The target is S-adenosylmethionine decarboxylase.

Target sequence: MKNIAPEIFRQRLMVEGFYTITVTREKLDTYLRELAQHLELKIYGDPIIFSPASGMGKEENQGFDAFVPLIDSGISAYVWSAHKFFSIVIYTCKGFDEGKAIAYTKDFFKTTVDVEMMSF

Starting minibinder sequence: GERQYTEAEAERVQREYYEQNPDMAEELAKLSLPIQYRFISHKINVDEAWLASGRTSNPGGNSPEAIREEIEAYRAIAELIRRKMQ

Modelled complex:
Amino acid sequence: MKNIAPEIFRQRLMVEGFYTITVTREKLDTYLRELAQHLELKIYGDPIIFSPASGMGKEENQGFDAFVPLIDSGISAYVWSAHKFFSIVIYTCKGFDEGKAIAYTKDFFKTTVDVEMMSF
Amino acid sequence: GERQYTEAEAERVQREYYEQNPDMAEELAKLSLPIQYRFISHKINVDEAWLASGRTSNPGGNSPEAIREEIEAYRAIAELIRRKMQ
């Protein structure tokens, strides 16, 4: 990916994988808060979590769409319950330790297969 | 150069998008404008991550073209929210 504004600091990380735990709204709330704390990123407001009762379109899209606002950024987490799949995006204007983000995410979700990650 | 929308255009884009996404619209309306702005802005970040991944679709099955259109809608909505915060 080309950096068209190199004078503006941005750090962006996508982490995706398969979880083995039971993911609930409460677990995601905890995840987002604790991840931000581990990365020393300051939360601007409480996590916002959408969980359609039967999914939009009542299909295989059951899961969660979660977001925690940070002071100048955010962390989002998508969860596909049928596939036990998660996709996390961290976007900040403040630096964070990507190794910590990956390690905490793997531990929280108790992954047994390596996660995929992309800095973009 | 991101002020491409008149207020009327941005309001139309927001209305049309929220009509297609009523649960999100309802929840956002309960939040303060600064939080709404961060939410919408981060939706752009997520869509950009999917475009950067090189995949032909996101988990919802949307094509890159559909994702780019969604980004433009989010930008219009974000601009409207930002104007209201002033």

All structures and outcomes here are computed, and none has been measured.

## Variant 1: E27Y, L31F, N45V

Together, the binder mutations E27Y, L31F and N45V leave the prediction essentially unchanged. In helix 2, Glu27 lies against the target's Phe50, while Tyr27 also covers Ile48 and Ile49 and hydrogen-bonds to the Ile49 backbone. Phe31 keeps the loop's contact with target Ile48, and Val45 in helix 3 reaches target Phe120 as well as Tyr91. Binder Phe39, however, loses touch with target Phe50, so the effects may cancel. The starting sequence remains the working design.

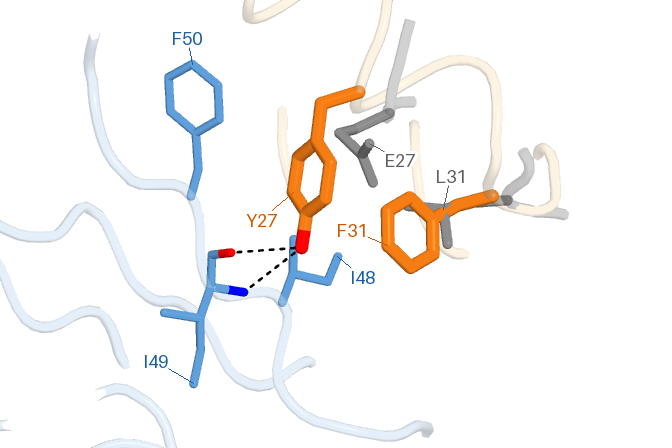
E27Y and L31F beside target Ile48, Ile49 and Phe50, with old side chains in gray, new ones in orange and target residues in blue. Here and below, any dashes link polar atoms that lie close in one sampled model; only those that persist from model to model count as bonds in the text.

## Variant 2: N45H

N45H gives a predicted gain. Both asparagine and histidine rest against the target's Tyr91 from helix 3, so the contacts offer no clear explanation. The histidine ring may simply be a better partner for an aromatic side chain than the small polar amide. His45 enters the working design.

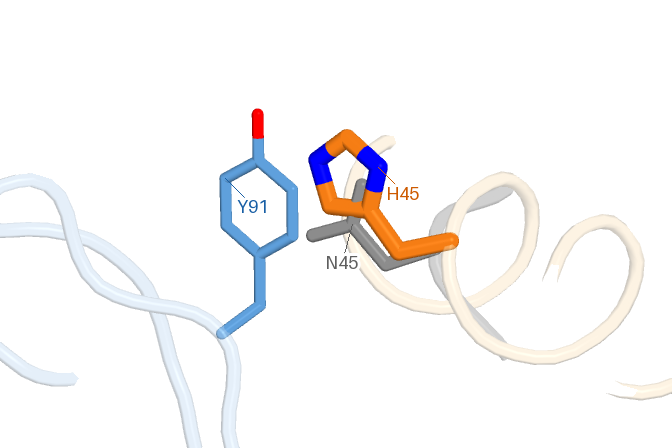
N45H next to target Tyr91.

## Variant 3: H45V

Changing the same position again, H45V brings a further predicted gain. Valine keeps the contact with target Tyr91 and adds Phe120, although binder Trp50 slips off target Met14. A compact, branched hydrocarbon probably fits well between the aromatic rings. Val45 is kept, and its gain here hints that the accompanying mutations offset it in variant 1.

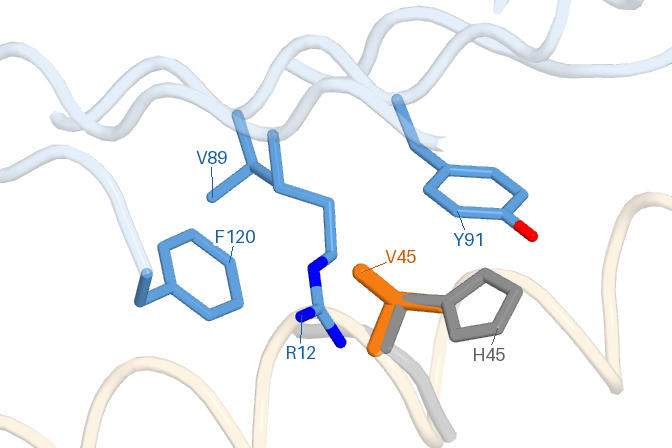
H45V among target Arg12, Val89, Tyr91 and Phe120.

## Variant 4: W50L

W50L makes no appreciable predicted difference. In the working design this helix 3 tryptophan only grazes the target's Glu16, and leucine similarly brushes Met14. With so little contact at this stage, the large ring appears replaceable. Trp50 stays.

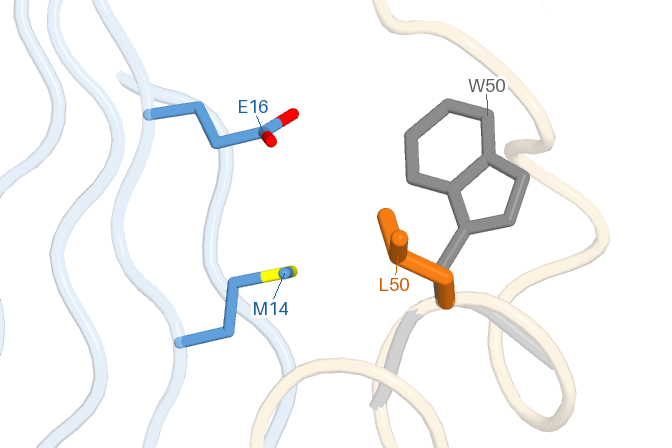
W50L near target Met14 and Glu16.

## Variant 5: V45L

The result of V45L is a predicted loss. Leucine still meets target Tyr91 but gives up Phe120. Elsewhere, binder Arg38 leaves target Pro69, while binder Asp23 gains a hydrogen bond to the backbone of target Ala53. Both valine and leucine are hydrophobic, so shape probably matters, with the shorter side chain better placed to touch both rings. Val45 is retained.

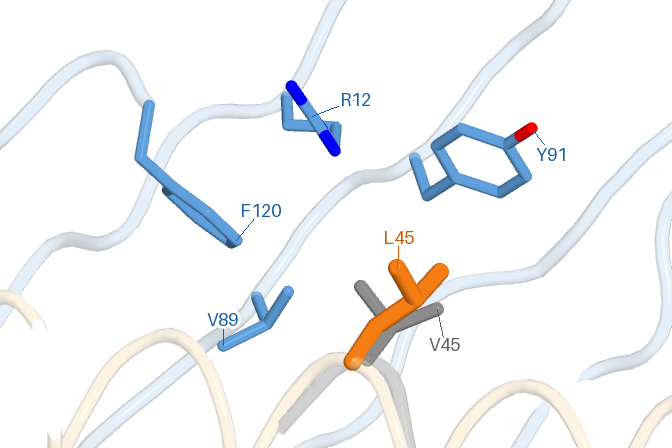
V45L with target Arg12, Val89, Tyr91 and Phe120.

## Variant 6: M24A

M24A leads to a predicted loss. Methionine in helix 2 lies against the target's Phe50, and alanine still touches it. The partner is the same, but a methyl group presumably covers much less of the ring than a long, flexible thioether does. The working design keeps Met24.

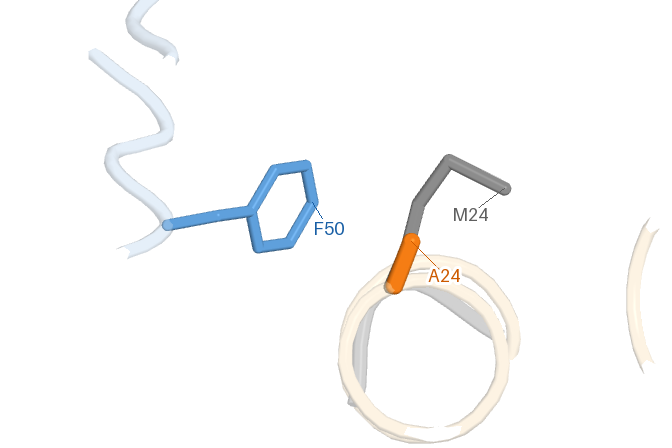
M24A beside target Phe50.

## Variant 7: P34V

With P34V, the outcome is a predicted loss. Proline, early in helix 3, sits against Tyr44 in a target loop, whereas valine only skims it. Binder Arg38 also loses its contacts with target Tyr44 and Pro69. Proline's rigid ring may both suit the tyrosine and position the next turn of the helix, and it stays.

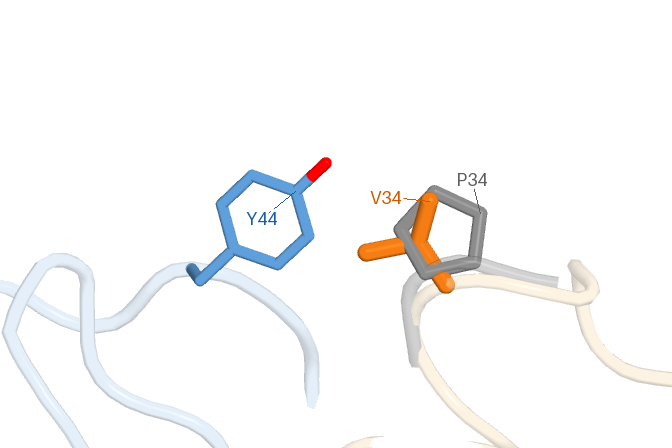
P34V next to target Tyr44.

## Variant 8: R38L, A49I, P59V

Combining R38L, A49I and P59V produces a large predicted loss. In helix 3, Arg38 hydrogen-bonds to the backbone of target Leu70 and Ile71, which a leucine side chain cannot do. Leu38 keeps target Phe67 and Pro69 but drops Tyr44. Ile49 adds target Arg12 to alanine's contacts with Met14 and Phe120, while Val59 lets go of target Trp80 and Phe85, which the loop proline touched.

Binder Pro34, His42 and Val45 also lose interactions. The missing backbone bonds are a plausible cause, but the mutations cannot be separated here. None is carried forward.

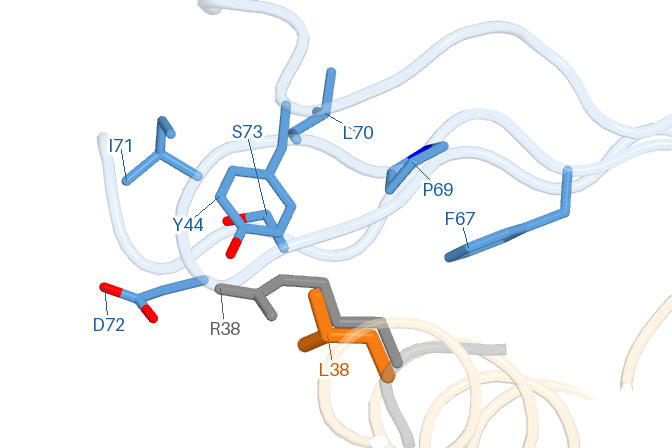
R38L with target Tyr44, Phe67, Pro69, Leu70 and Ile71.

## Variant 9: A49G

A49G yields a predicted gain. Alanine presses against the target's Met14 and Phe120, while glycine makes only glancing contact with these and Met118. Less contact does not readily explain a gain, particularly as glycine tends to destabilize helices. Removing the methyl group may let helix 3 settle closer to the target's sheet. The working design now carries Gly49.

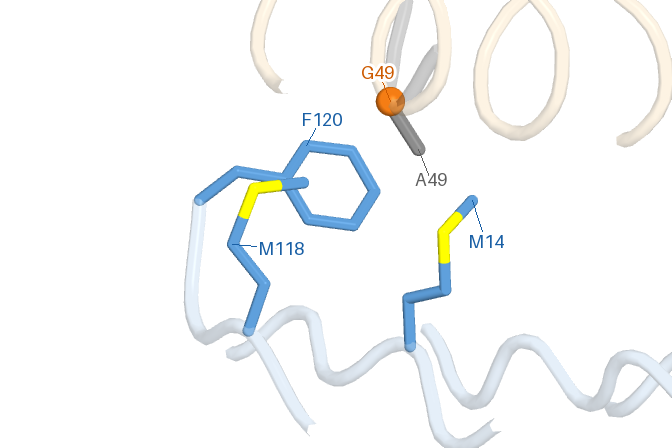
A49G facing target Met14, Met118 and Phe120.

## Variant 10: S53A

The prediction holds steady with S53A. Serine and alanine, near the end of helix 3, both touch the target's Met118. The hydroxyl has no hydrogen-bond partner on the target, which may be why it is dispensable. Ser53 remains for now.

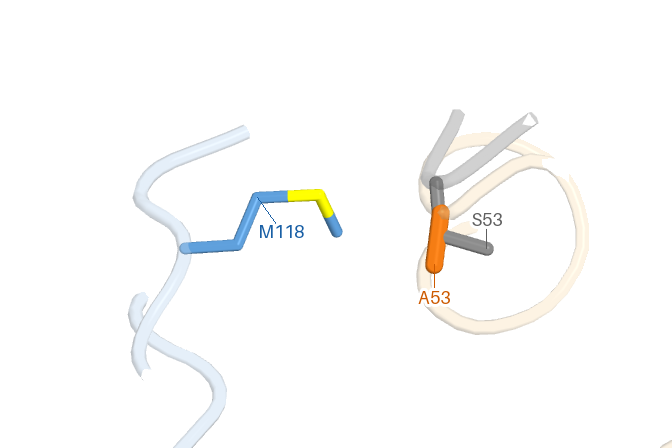
S53A beside target Met118.

## Variant 11: F39Y, V45M, G49Y

F39Y, V45M and G49Y, all in helix 3, amount to a predicted loss. Tyr39 preserves phenylalanine's contacts with target Phe50 and Phe67 and adds a hydrogen bond to Asp65. Met45 keeps target Arg12 and Tyr91 but loses Phe120, and Tyr49 presses on target Met14, Met118 and Phe120, which glycine only brushed.

Meanwhile, binder His42 loses its bond to the backbone of target Ser76, and binder Arg38 and Ser53 lose contacts too. The added bulk may prop the helix away from the sheet, though no single mutation can be blamed. The working design is unchanged.

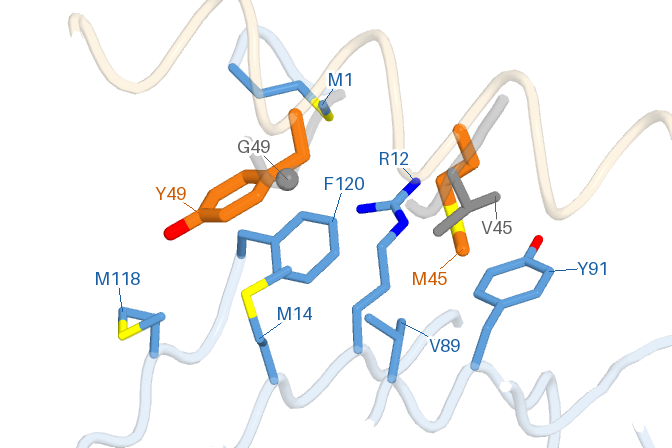
V45M and G49Y near target Arg12, Met14, Tyr91, Met118 and Phe120.

## Variant 12: P59V

On its own, P59V is predicted to be neutral. The loop proline touches target Trp80 and Phe85, and valine holds on to Trp80 alone. The Phe85 contact therefore seems minor, and this mutation is unlikely to account by itself for the loss in variant 8. Pro59 stays.

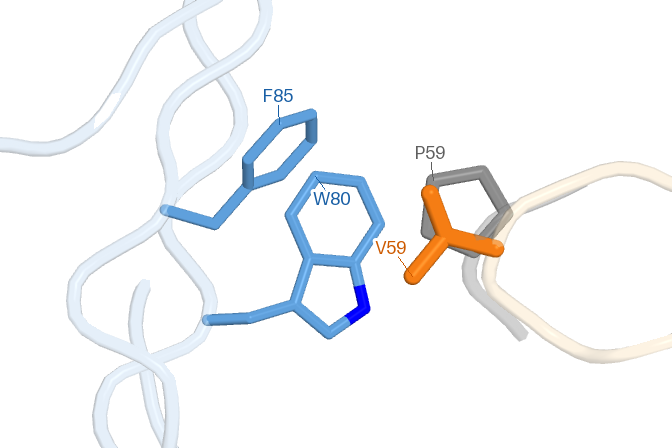
P59V with target Trp80 and Phe85.

## Variant 13: H42E

H42E causes a predicted loss. From the middle of helix 3, histidine contacts target Phe67, Gly74, Ile75, Ser76 and Val89. Glutamate preserves the hydrogen bonds to the side chain and backbone of Ser76, but loses both the contact with Val89 and a bond to its backbone. A negative charge is probably also costly in this largely nonpolar site. His42 is retained.

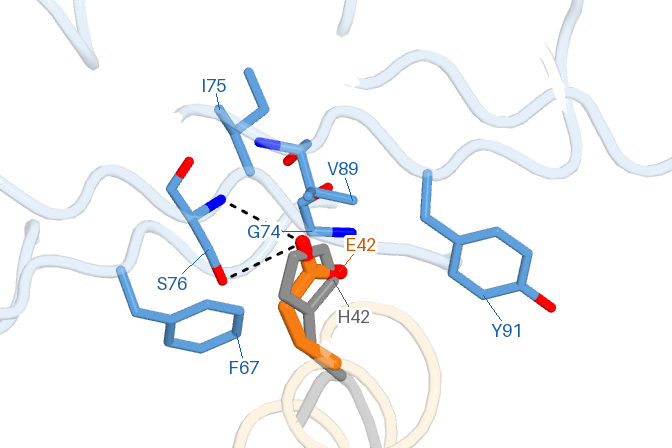
H42E among target Phe67, Gly74, Ile75, Ser76 and Val89.

## Variant 14: L31V, R38K, E69R

A predicted gain follows from L31V, R38K and E69R. Val31 touches target Ile48 as leucine did, and binder Glu27 and Phe39 now reach Ile48 too, perhaps because the smaller residue leaves room. Lys38 gives up target Pro69 but keeps Tyr44 and Phe67, and it hydrogen-bonds to the backbone of both Leu70 and Ile71, where arginine in the working design reaches only Leu70. An ammonium group is well suited to backbone carbonyls.

Binder position 69, in helix 4, has no lasting contact with the target before or after. All three mutations are carried forward, with their individual contributions unknown.

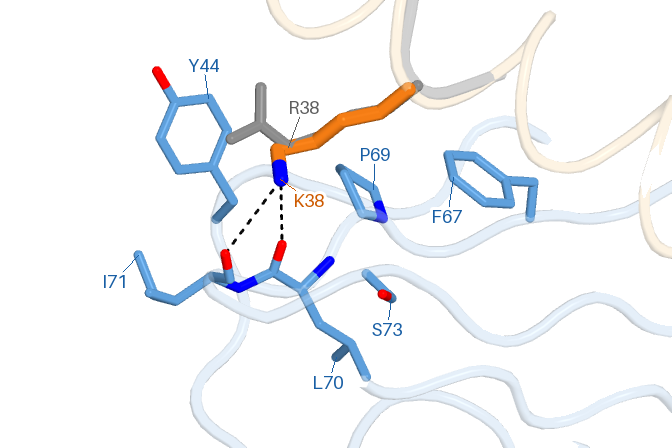
R38K with target Tyr44, Phe67, Pro69, Leu70 and Ile71.

## Variant 15: D23V, V45Y, A52I

D23V, V45Y and A52I together give a predicted loss. In helix 2, Val23 keeps aspartate's contact with target Phe50 but cannot make its hydrogen bond to Ser54. Tyr45 retains only target Tyr91, losing Arg12 and Phe120, while Ile52 in helix 3 firms up alanine's faint contact with target Met118.

Binder Glu48 gains a salt bridge to target Arg12, and binder His42 trades its backbone bond from target Ser76 to Gly74. The loss of Phe120 recalls Leu45 and Met45, although position 45 is not isolated here. The set is dropped.

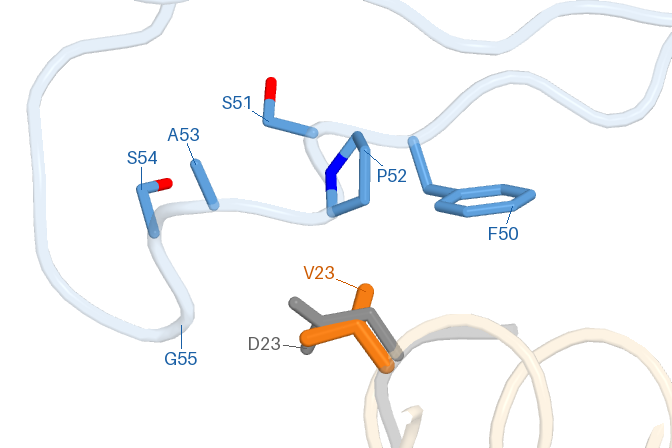
D23V near target Phe50, Ser51, Pro52, Ala53 and Ser54.

## Variant 16: Y37L

Y37L has little predicted effect. Although it lies in helix 3, neither side chain engages the target in any sustained way, which probably explains the tolerance. The working design keeps Tyr37.

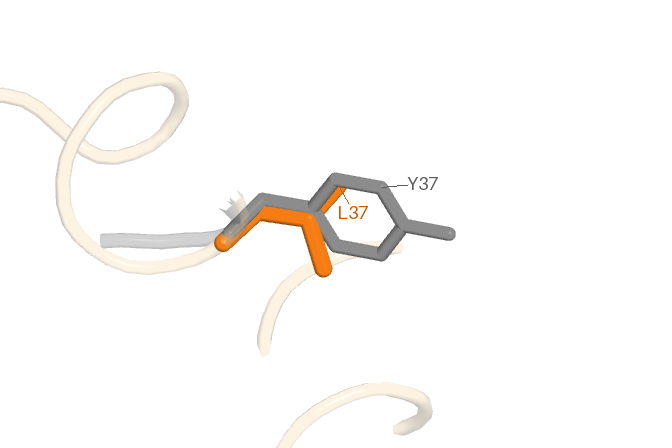
Y37L, with no target residue close enough to be drawn.

## Variant 17: S53M, G60N, E79Q

The combination of S53M, G60N and E79Q scores a predicted gain. Where serine touched only target Met118, the longer Met53 extends across Met14 and Glu116 as well. In the following loop, Gly60 only grazed target Trp80, whereas Asn60 lies against it and forms a hydrogen bond. Position 79, in helix 4, stays clear of the target with either residue.

Binder Glu48 also gains a salt bridge to target Arg12. Fuller coverage of this end of the sheet plausibly helps, though the credit belongs to the set, and all three join the working design.

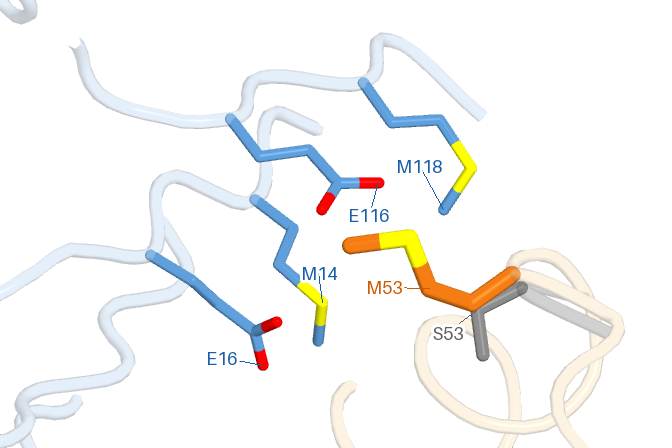
S53M with target Met14, Glu16, Glu116 and Met118.

## Variant 18: D23R

D23R leaves the prediction about where it was. Aspartate now touches the target's Pro52, while arginine lies against Phe50 and hydrogen-bonds to the backbone of Ser51 and Ala53. These bonds may be too exposed to solvent to add much. Asp23 stays.

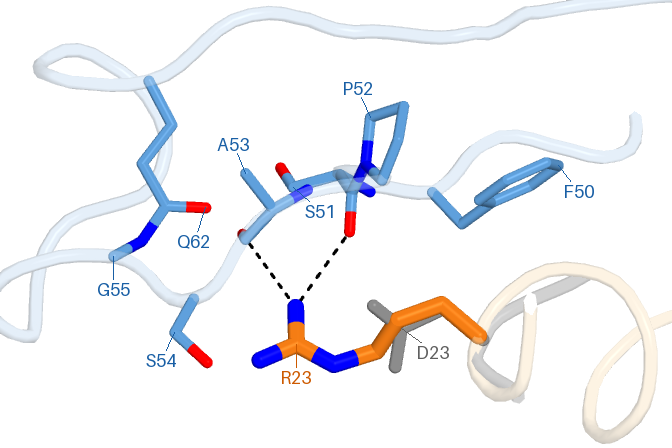
D23R near target Phe50, Ser51, Pro52 and Ala53.

## The resulting design

The best design overall is variant 17, which carries L31V, R38K, N45V, A49G, S53M, G60N, E69R and E79Q. It shows a large predicted gain over the start, and its interface is modelled with confidence.

Final sequence: GERQYTEAEAERVQREYYEQNPDMAEELAKVSLPIQYKFISHKIVVDEGWLAMGRTSNPNGNSPEAIRREIEAYRAIAQLIRRKMQ

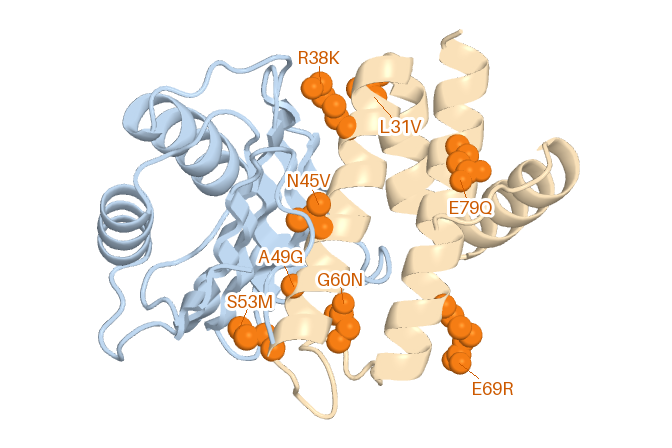
The final complex, with the target in pale blue, the binder in pale orange and the side chains that differ from the start as orange spheres.

## What this target wants from a binder

The predictions favor a helix lying close against the target's sheet. At its center, binder His42 combines hydrogen bonds to target Ser76 with nonpolar contacts to Phe67 and Val89. Position 45 does best with a compact valine against target Tyr91 and Phe120, and position 49 with glycine.

At one end, the models favor binder Pro34 against target Tyr44, Met24 against target Phe50, and a long hydrogen-bond donor such as Lys38 for the backbone of target Leu70 and Ile71. Binder Val31, Ile35 and Phe39 complete this hydrophobic patch. At the other end, binder Met53 covers target Met14 and Met118, and Asn60 bonds to target Trp80, though these two were tested only as part of a set. Salt bridges link binder Lys43 to target Asp65, Glu48 to Arg12, and Arg55 to Glu16 and Glu116, but none was mutated.

The predictions argue against glutamate at binder position 42, alanine at 24, valine at 34 and leucine at 45. Other large residues at 45, bulk at 49 and leucine at 38 appear only in losing combinations and are best treated with caution. Positions 23, 37, 50 and 59 tolerate the single mutations tried. Throughout, a close fit appears to matter more than simply adding contacts.